Client: The target is a Bro-N domain-containing protein from Bacteroidales: MENRGYITITGLENKDEQPIVSVKIENGNVWMTKHELARLFGVFVQTIDANVRSIFKSRLLYDGDVTTTEKQDKSIVTYYNLEAIIFLSFRINTYCTKLFREWVLNSLCEHKRLQEKKPEVLVVFNPGSNRTTISYN

The starting nanobody, numbered sequentially along its chain, is: EVQLVESGGGLVQPGGSLRLSCAASGFNLEFSFMSWVRQAPGKGLEWVATIGQGPNDTDYVDSVKGRFTISRDNAKKSLYLQMNSLRAEDTAVYYCAKLANYPDEIEYRGQGTLVTVSS

Folding the sequences together gives this model.
Amino acid sequence: MENRGYITITGLENKDEQPIVSVKIENGNVWMTKHELARLFGVFVQTIDANVRSIFKSRLLYDGDVTTTEKQDKSIVTYYNLEAIIFLSFRINTYCTKLFREWVLNSLCEHKRLQEKKPEVLVVFNPGSNRTTISYN
Amino acid sequence: EVQLVESGGGLVQPGGSLRLSCAASGFNLEFSFMSWVRQAPGKGLEWVATIGQGPNDTDYVDSVKGRFTISRDNAKKSLYLQMNSLRAEDTAVYYCAKLANYPDEIEYRGQGTLVTVSS
């Protein structure tokens, strides 16, 4: 699966480093496998599986809305979209999920501050681009 | 300078218990996958247990399930292995290990602590 975005957390190895959450959104989304989510959140894949099963069983999310599959040689790979990833980050309690949740909240607050910088904020979309241009007078 | 220092090994009778400790320094223990591995005399390394960031995010080799418990205390920068119902085949040097990535290759290990299970 190409152009699926990414989420990474770096700066975790040394106590003198500041953790950095990096997110690249492609076509309005991010798609990650269970193994990638396990690495991101610092848990076993079985922990991701258990939480995904619980979320779908309780109908908090629907698998058809937040997953897609791709056939790879001898297996089927399932990808989870940004909504599922965010939902998982609030169900799983690790240091890495806390860092990601803080990024989510800060991103929301930053978006709100940009909208409150009136009088003029322009949001420009180009067909075939996910770039947003913000202008101030 | 990652350092891992194991302690708590010794001689114990079959059916007995030991608690191994590992003092960790030079890295952020709370973000790391940590393992115990062991080496019986004349044999290769055997994976025993791994713990992720969550306290219940653990996995064990089948031969120790239900007998051994891996845990950590991030405030004390320590990893533990509680070993119960010990058997002669548990005799080995036990190593604390820091993994490079999600549960992959050993990046660092300590000097080990000897556990001998014998009558």

Consultant: All structures and binding effects here are computational predictions, with no experimental measurements behind them.

Client: What happens with F27→N, F33→S, T50→F and D57→T in the nanobody?

Consultant: The predicted effect is strongly negative, and the mutant cannot be placed reliably. In the starting design, binder F33, T50 and D57 all touch target F44, and D57 hydrogen-bonds to its backbone and to target T47. Disturbing that cluster may be the cost. The starting design remains the incumbent.

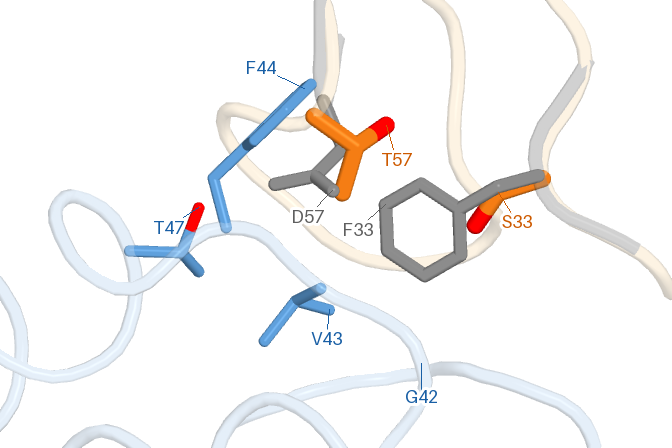
D57→T and F33→S are overlaid on the earlier pose near target G42, V43, F44 and T47, with old side chains gray, new ones orange and target residues blue. These views use one predicted model apiece and draw its polar contacts as dashes; the text counts only contacts that most of the models share.

Client: What about G54→L, in CDR2?

Consultant: It is predicted to be beneficial and becomes the incumbent. Glycine only grazes target T94, whereas leucine rests against both V43 and T94. The added nonpolar contact probably outweighs binder Q53 losing its packing against target C96.

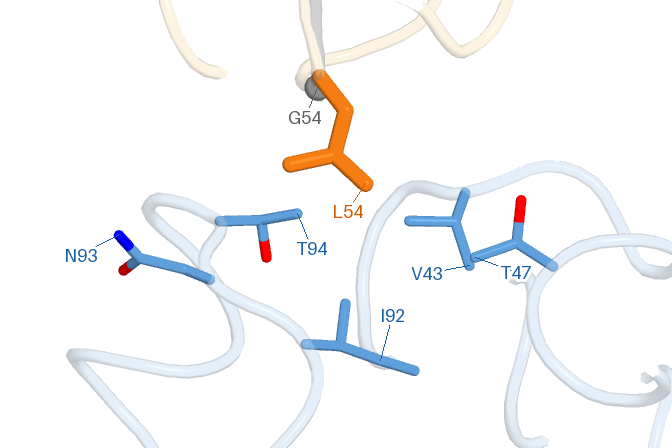
G54→L is shown beside target V43 and T94.

Client: And G52→S and D57→Q, with L99→E and A100→S in CDR3?

Consultant: The modelled interaction gets weaker. Binder Q57 keeps the aspartate's contacts, S52 hydrogen-bonds to target G42, and E99 and S100 add a salt bridge and a backbone hydrogen bond to target R39. However, the pose shifts and some packing against target T94, Y95 and L99 disappears, which may outweigh those gains.

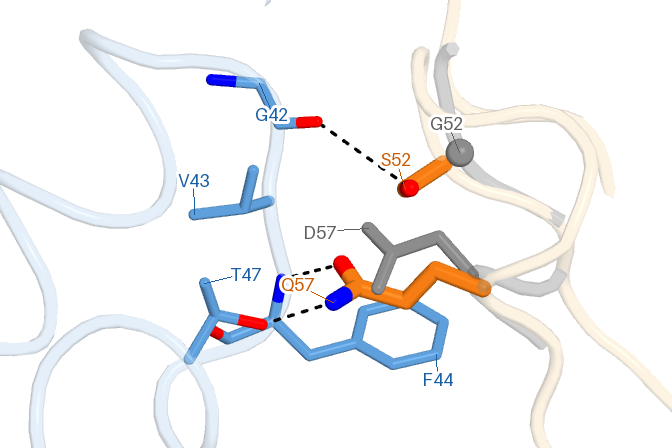
D57→Q and G52→S appear near target G42, F44 and T47, with the old binder overlaid on the new pose.

Client: How do L29→I, F31→R and S32→Y in CDR1 fare alongside G52→A?

Consultant: They are predicted to improve binding, and all carry forward. Binder R31 still lies against target L12 and Y95, trades C96 and L99 for P19, and hydrogen-bonds to Y95 and the L12 and N14 backbone, which binder N28 releases. Binder Y32 reaches the target's L12 and E13 backbone, A52 meets target F44, and I29 makes no lasting contact. Long hydrogen-bond donors seem to suit this target loop, although no change is isolated.

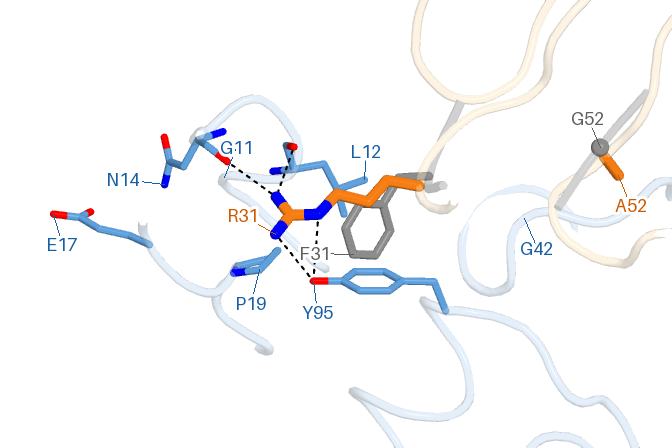
F31→R and G52→A are shown with target L12, N14, P19, G42 and Y95.

Client: What do the reversions Y32→S and L54→G do?

Consultant: This mutant is less likely to bind, by the model. Serine loses the tyrosine's bonds to target L12 and E13, and glycine gives up packing against target T94. At least one of the larger side chains apparently contributes.

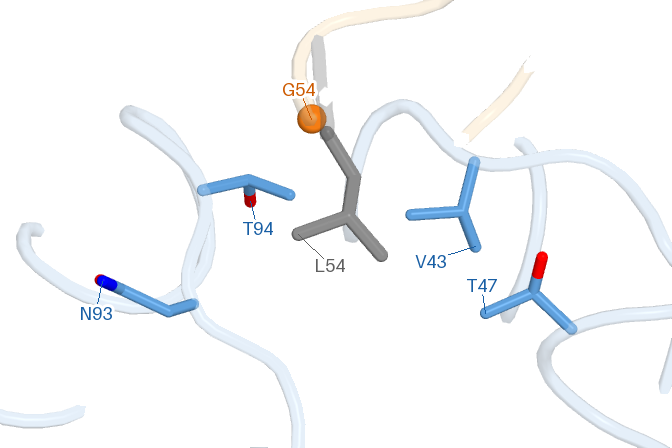
L54→G is shown near target N93 and T94.

Client: What about R31→F, Q53→M, L54→D and D57→E?

Consultant: Together they are predicted to be highly deleterious. Binder F31 and M53 retain much of the packing but lose side-chain hydrogen bonds, D54 scarcely reaches target T94, and E57 keeps the bonds to target F44 and T47. Losing the arginine's bonds and the leucine's packing could explain it, but the effects cannot be separated.

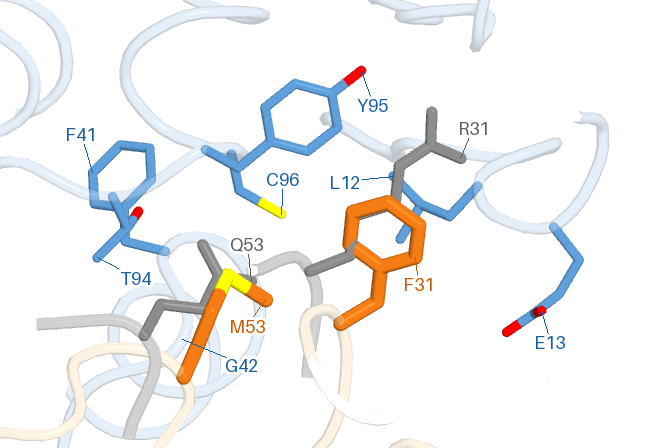
Q53→M and R31→F appear with target L12, G42, T94, Y95 and C96.

Client: And N28→S, F33→M, D59→L and Y102→V?

Consultant: The modelled interaction gets much weaker, with no dependable pose. In the incumbent, binder F33 covers target G42 through F44, D59 touches target F44, and Y102 engages target R39, while N28 does little. Disruption around F44 is one possible cause.

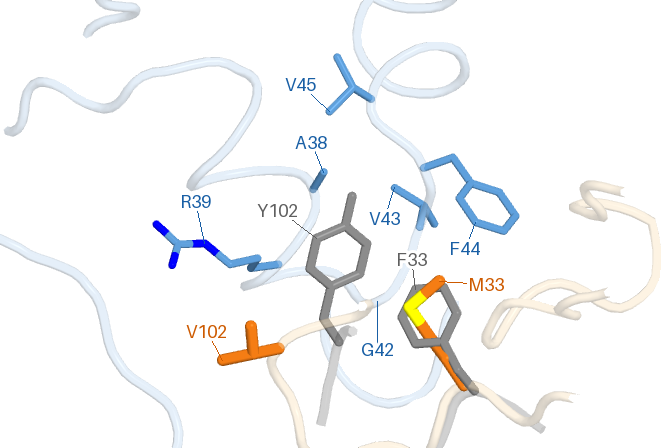
F33→M and Y102→V are shown near target R39, G42, V43 and F44.

Client: How does CDR3 respond to N101→D and Y102→W?

Consultant: The predicted effect is negative. Binder D101 gains a salt bridge to target R39, while residue 102 leaves R39 for target F44. Pairing a charge with R39 again brings no net gain, perhaps because charged groups must shed water to meet.

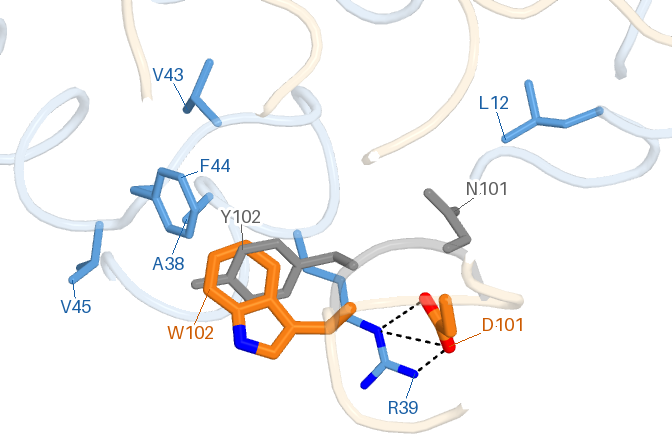
Y102→W and N101→D appear beside target R39 and F44.

Client: What does Q53→S do alone?

Consultant: It is predicted to impair binding severely, leaving no trustworthy placement. The glutamine lies against target G42, T94 and C96 and makes hydrogen bonds there. Serine is probably too short to fill that space.

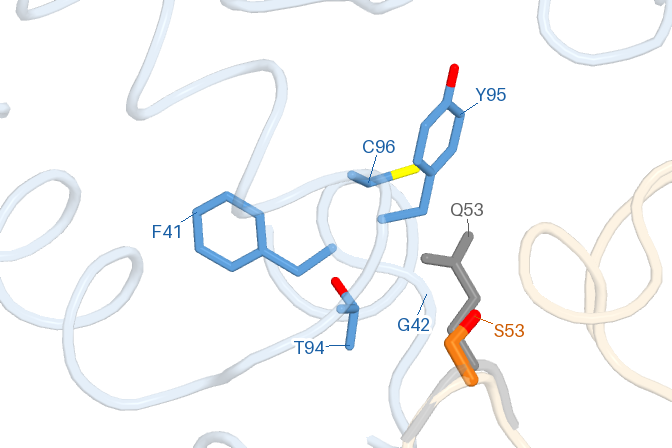
Q53→S is shown among target G42, T94, Y95 and C96.

Client: What about E30→D, Y32→V, D57→P and N101→R?

Consultant: By the model, this mutant is far less likely to bind, and its pose is uncertain. Valine cannot reproduce the tyrosine's bonds to target L12 and E13, nor proline the aspartate's bonds to target F44 and T47. Shortening binder E30 beside target Y95, or adding positive charge near target R39, may also hurt.

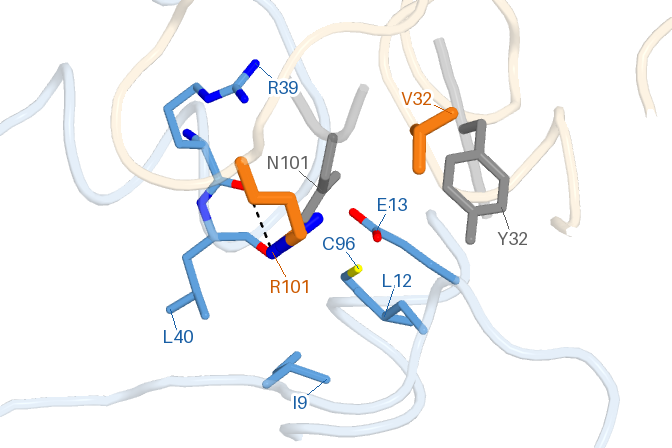
N101→R and Y32→V appear with target L12, E13 and R39.

Client: And R31→Y by itself?

Consultant: It is predicted to be deleterious. Tyrosine still touches target Y95 but loses L12, P19 and all the arginine's hydrogen bonds. A rigid ring seems a poor substitute for a flexible chain tipped with several donors.

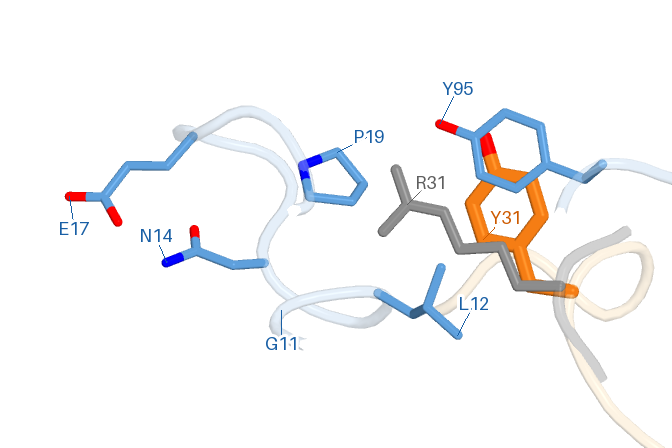
R31→Y is shown with target L12, N14, P19 and Y95.

Client: How about R31→F with N101→Y?

Consultant: The predicted effect is strongly negative. Binder F31 keeps the packing against target L12, P19 and Y95, and Y101 adds contact with L12, but the arginine's hydrogen bonds vanish. This suggests packing alone is not enough at 31, though Y101 may share the blame.

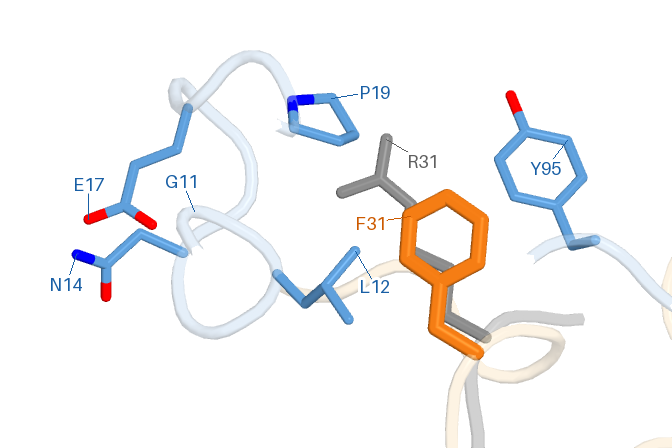
R31→F appears beside target L12, N14, P19 and Y95.

Client: What comes of N28→I, Y32→F, F33→L and D57→F?

Consultant: The modelled interaction gets weaker. Binder I28 gains contacts along target E13 through K15, but the new phenylalanines lose the hydrogen bonds at 32 and 57, and L33 no longer reaches target V43 or F44. The new contacts apparently fail to repay those losses.

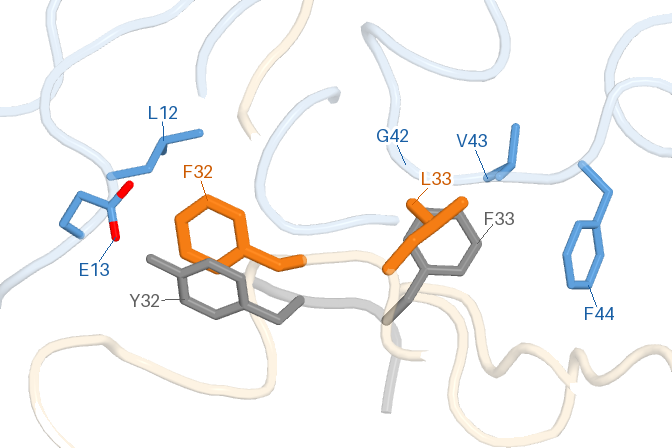
F33→L and Y32→F are shown with target L12, E13, G42 and F44.

Client: And Q53→M with Y102→G?

Consultant: This pair is predicted to be beneficial and gives the new incumbent. Methionine keeps the backbone bond to target G42 and the packing against G42, T94 and C96, without the glutamine's other hydrogen bonds. Glycine largely releases target R39. Given the serine result, length seems more important than polarity at 53, but the contacts do not explain the gain, and neither change can take sole credit.

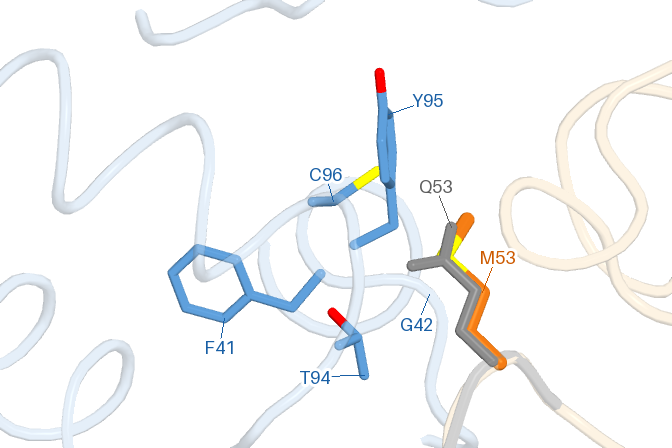
Q53→M is shown among target G42, T94 and C96.

Client: What about R31→Q, Y32→F, A52→Y and T58→V?

Consultant: They are predicted to impair binding greatly, and no reliable pose emerges. The side chains bonding to the target's L12 through N14 backbone are replaced, and tyrosine may crowd the spot where binder A52 meets target V43 and F44. Binder T58 has little contact to lose.

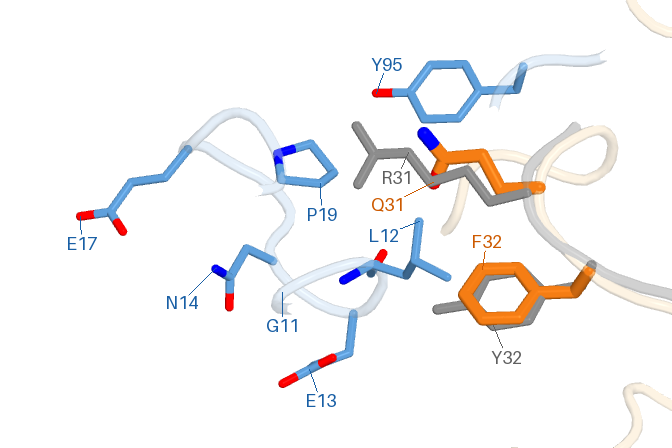
R31→Q and Y32→F are overlaid on the earlier pose near target L12, E13, N14 and Y95.

Client: How do G26→L, R31→G, F33→Y and L54→H fare?

Consultant: The mutant is much less likely to bind, by the model. Binder L26 stays marginal, Y33 gains bonds to the target's A38 and V43 backbone, and H54 keeps target T94 but loses V43. Binder G31 loses nearly everything the arginine provides, plausibly the largest cost.

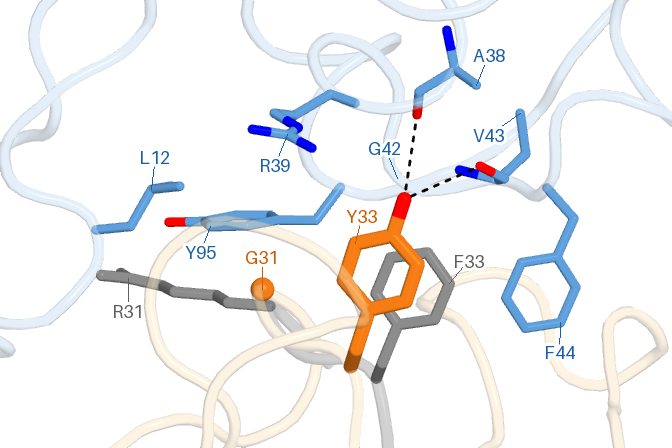
F33→Y and R31→G appear with target L12, A38, V43, F44 and Y95.

Client: Which design is best overall?

Consultant: The incumbent carrying L29→I, F31→R, S32→Y, G52→A, Q53→M, G54→L and Y102→G. It has a confidently modelled interface and is predicted to be far more likely to bind than the start: EVQLVESGGGLVQPGGSLRLSCAASGFNIERYFMSWVRQAPGKGLEWVATIAMLPNDTDYVDSVKGRFTISRDNAKKSLYLQMNSLRAEDTAVYYCAKLANGPDEIEYRGQGTLVTVSS

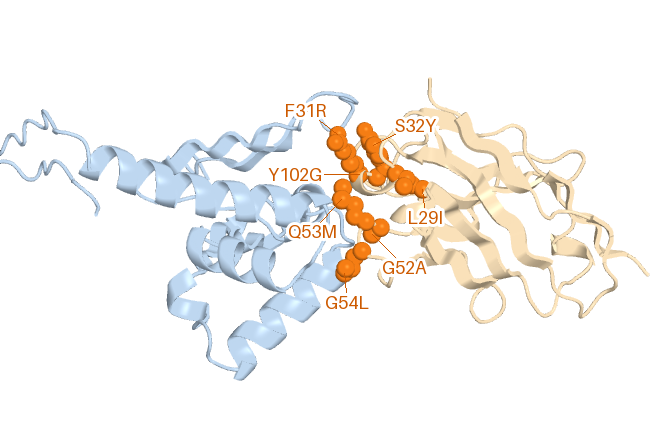
The final complex shows the target in pale blue, the binder in pale orange and the side chains that differ from the start as orange spheres.

Client: What does this target want from a binder?

Consultant: The predictions favor an interface carried by CDR1 and CDR2. In CDR1, they favor long hydrogen-bond donors, arginine at 31 and tyrosine at 32, facing the target's L12 through N14 backbone. Around target V43 and F44, they favor an aromatic ring at binder 33, a small residue at 52 and a hydrogen-bond acceptor such as aspartate at 57. Binder 53 does best with a long side chain spanning target G42, T94 and C96, with leucine next to it at 54.

Single changes support the preferences at 31, 53 and 54, while the rest are inferred from combinations. The predictions argue against aromatic rings at 31, shortening 53, stripping the hydrogen-bonding groups from 32 and 57, and counting on a salt bridge to target R39.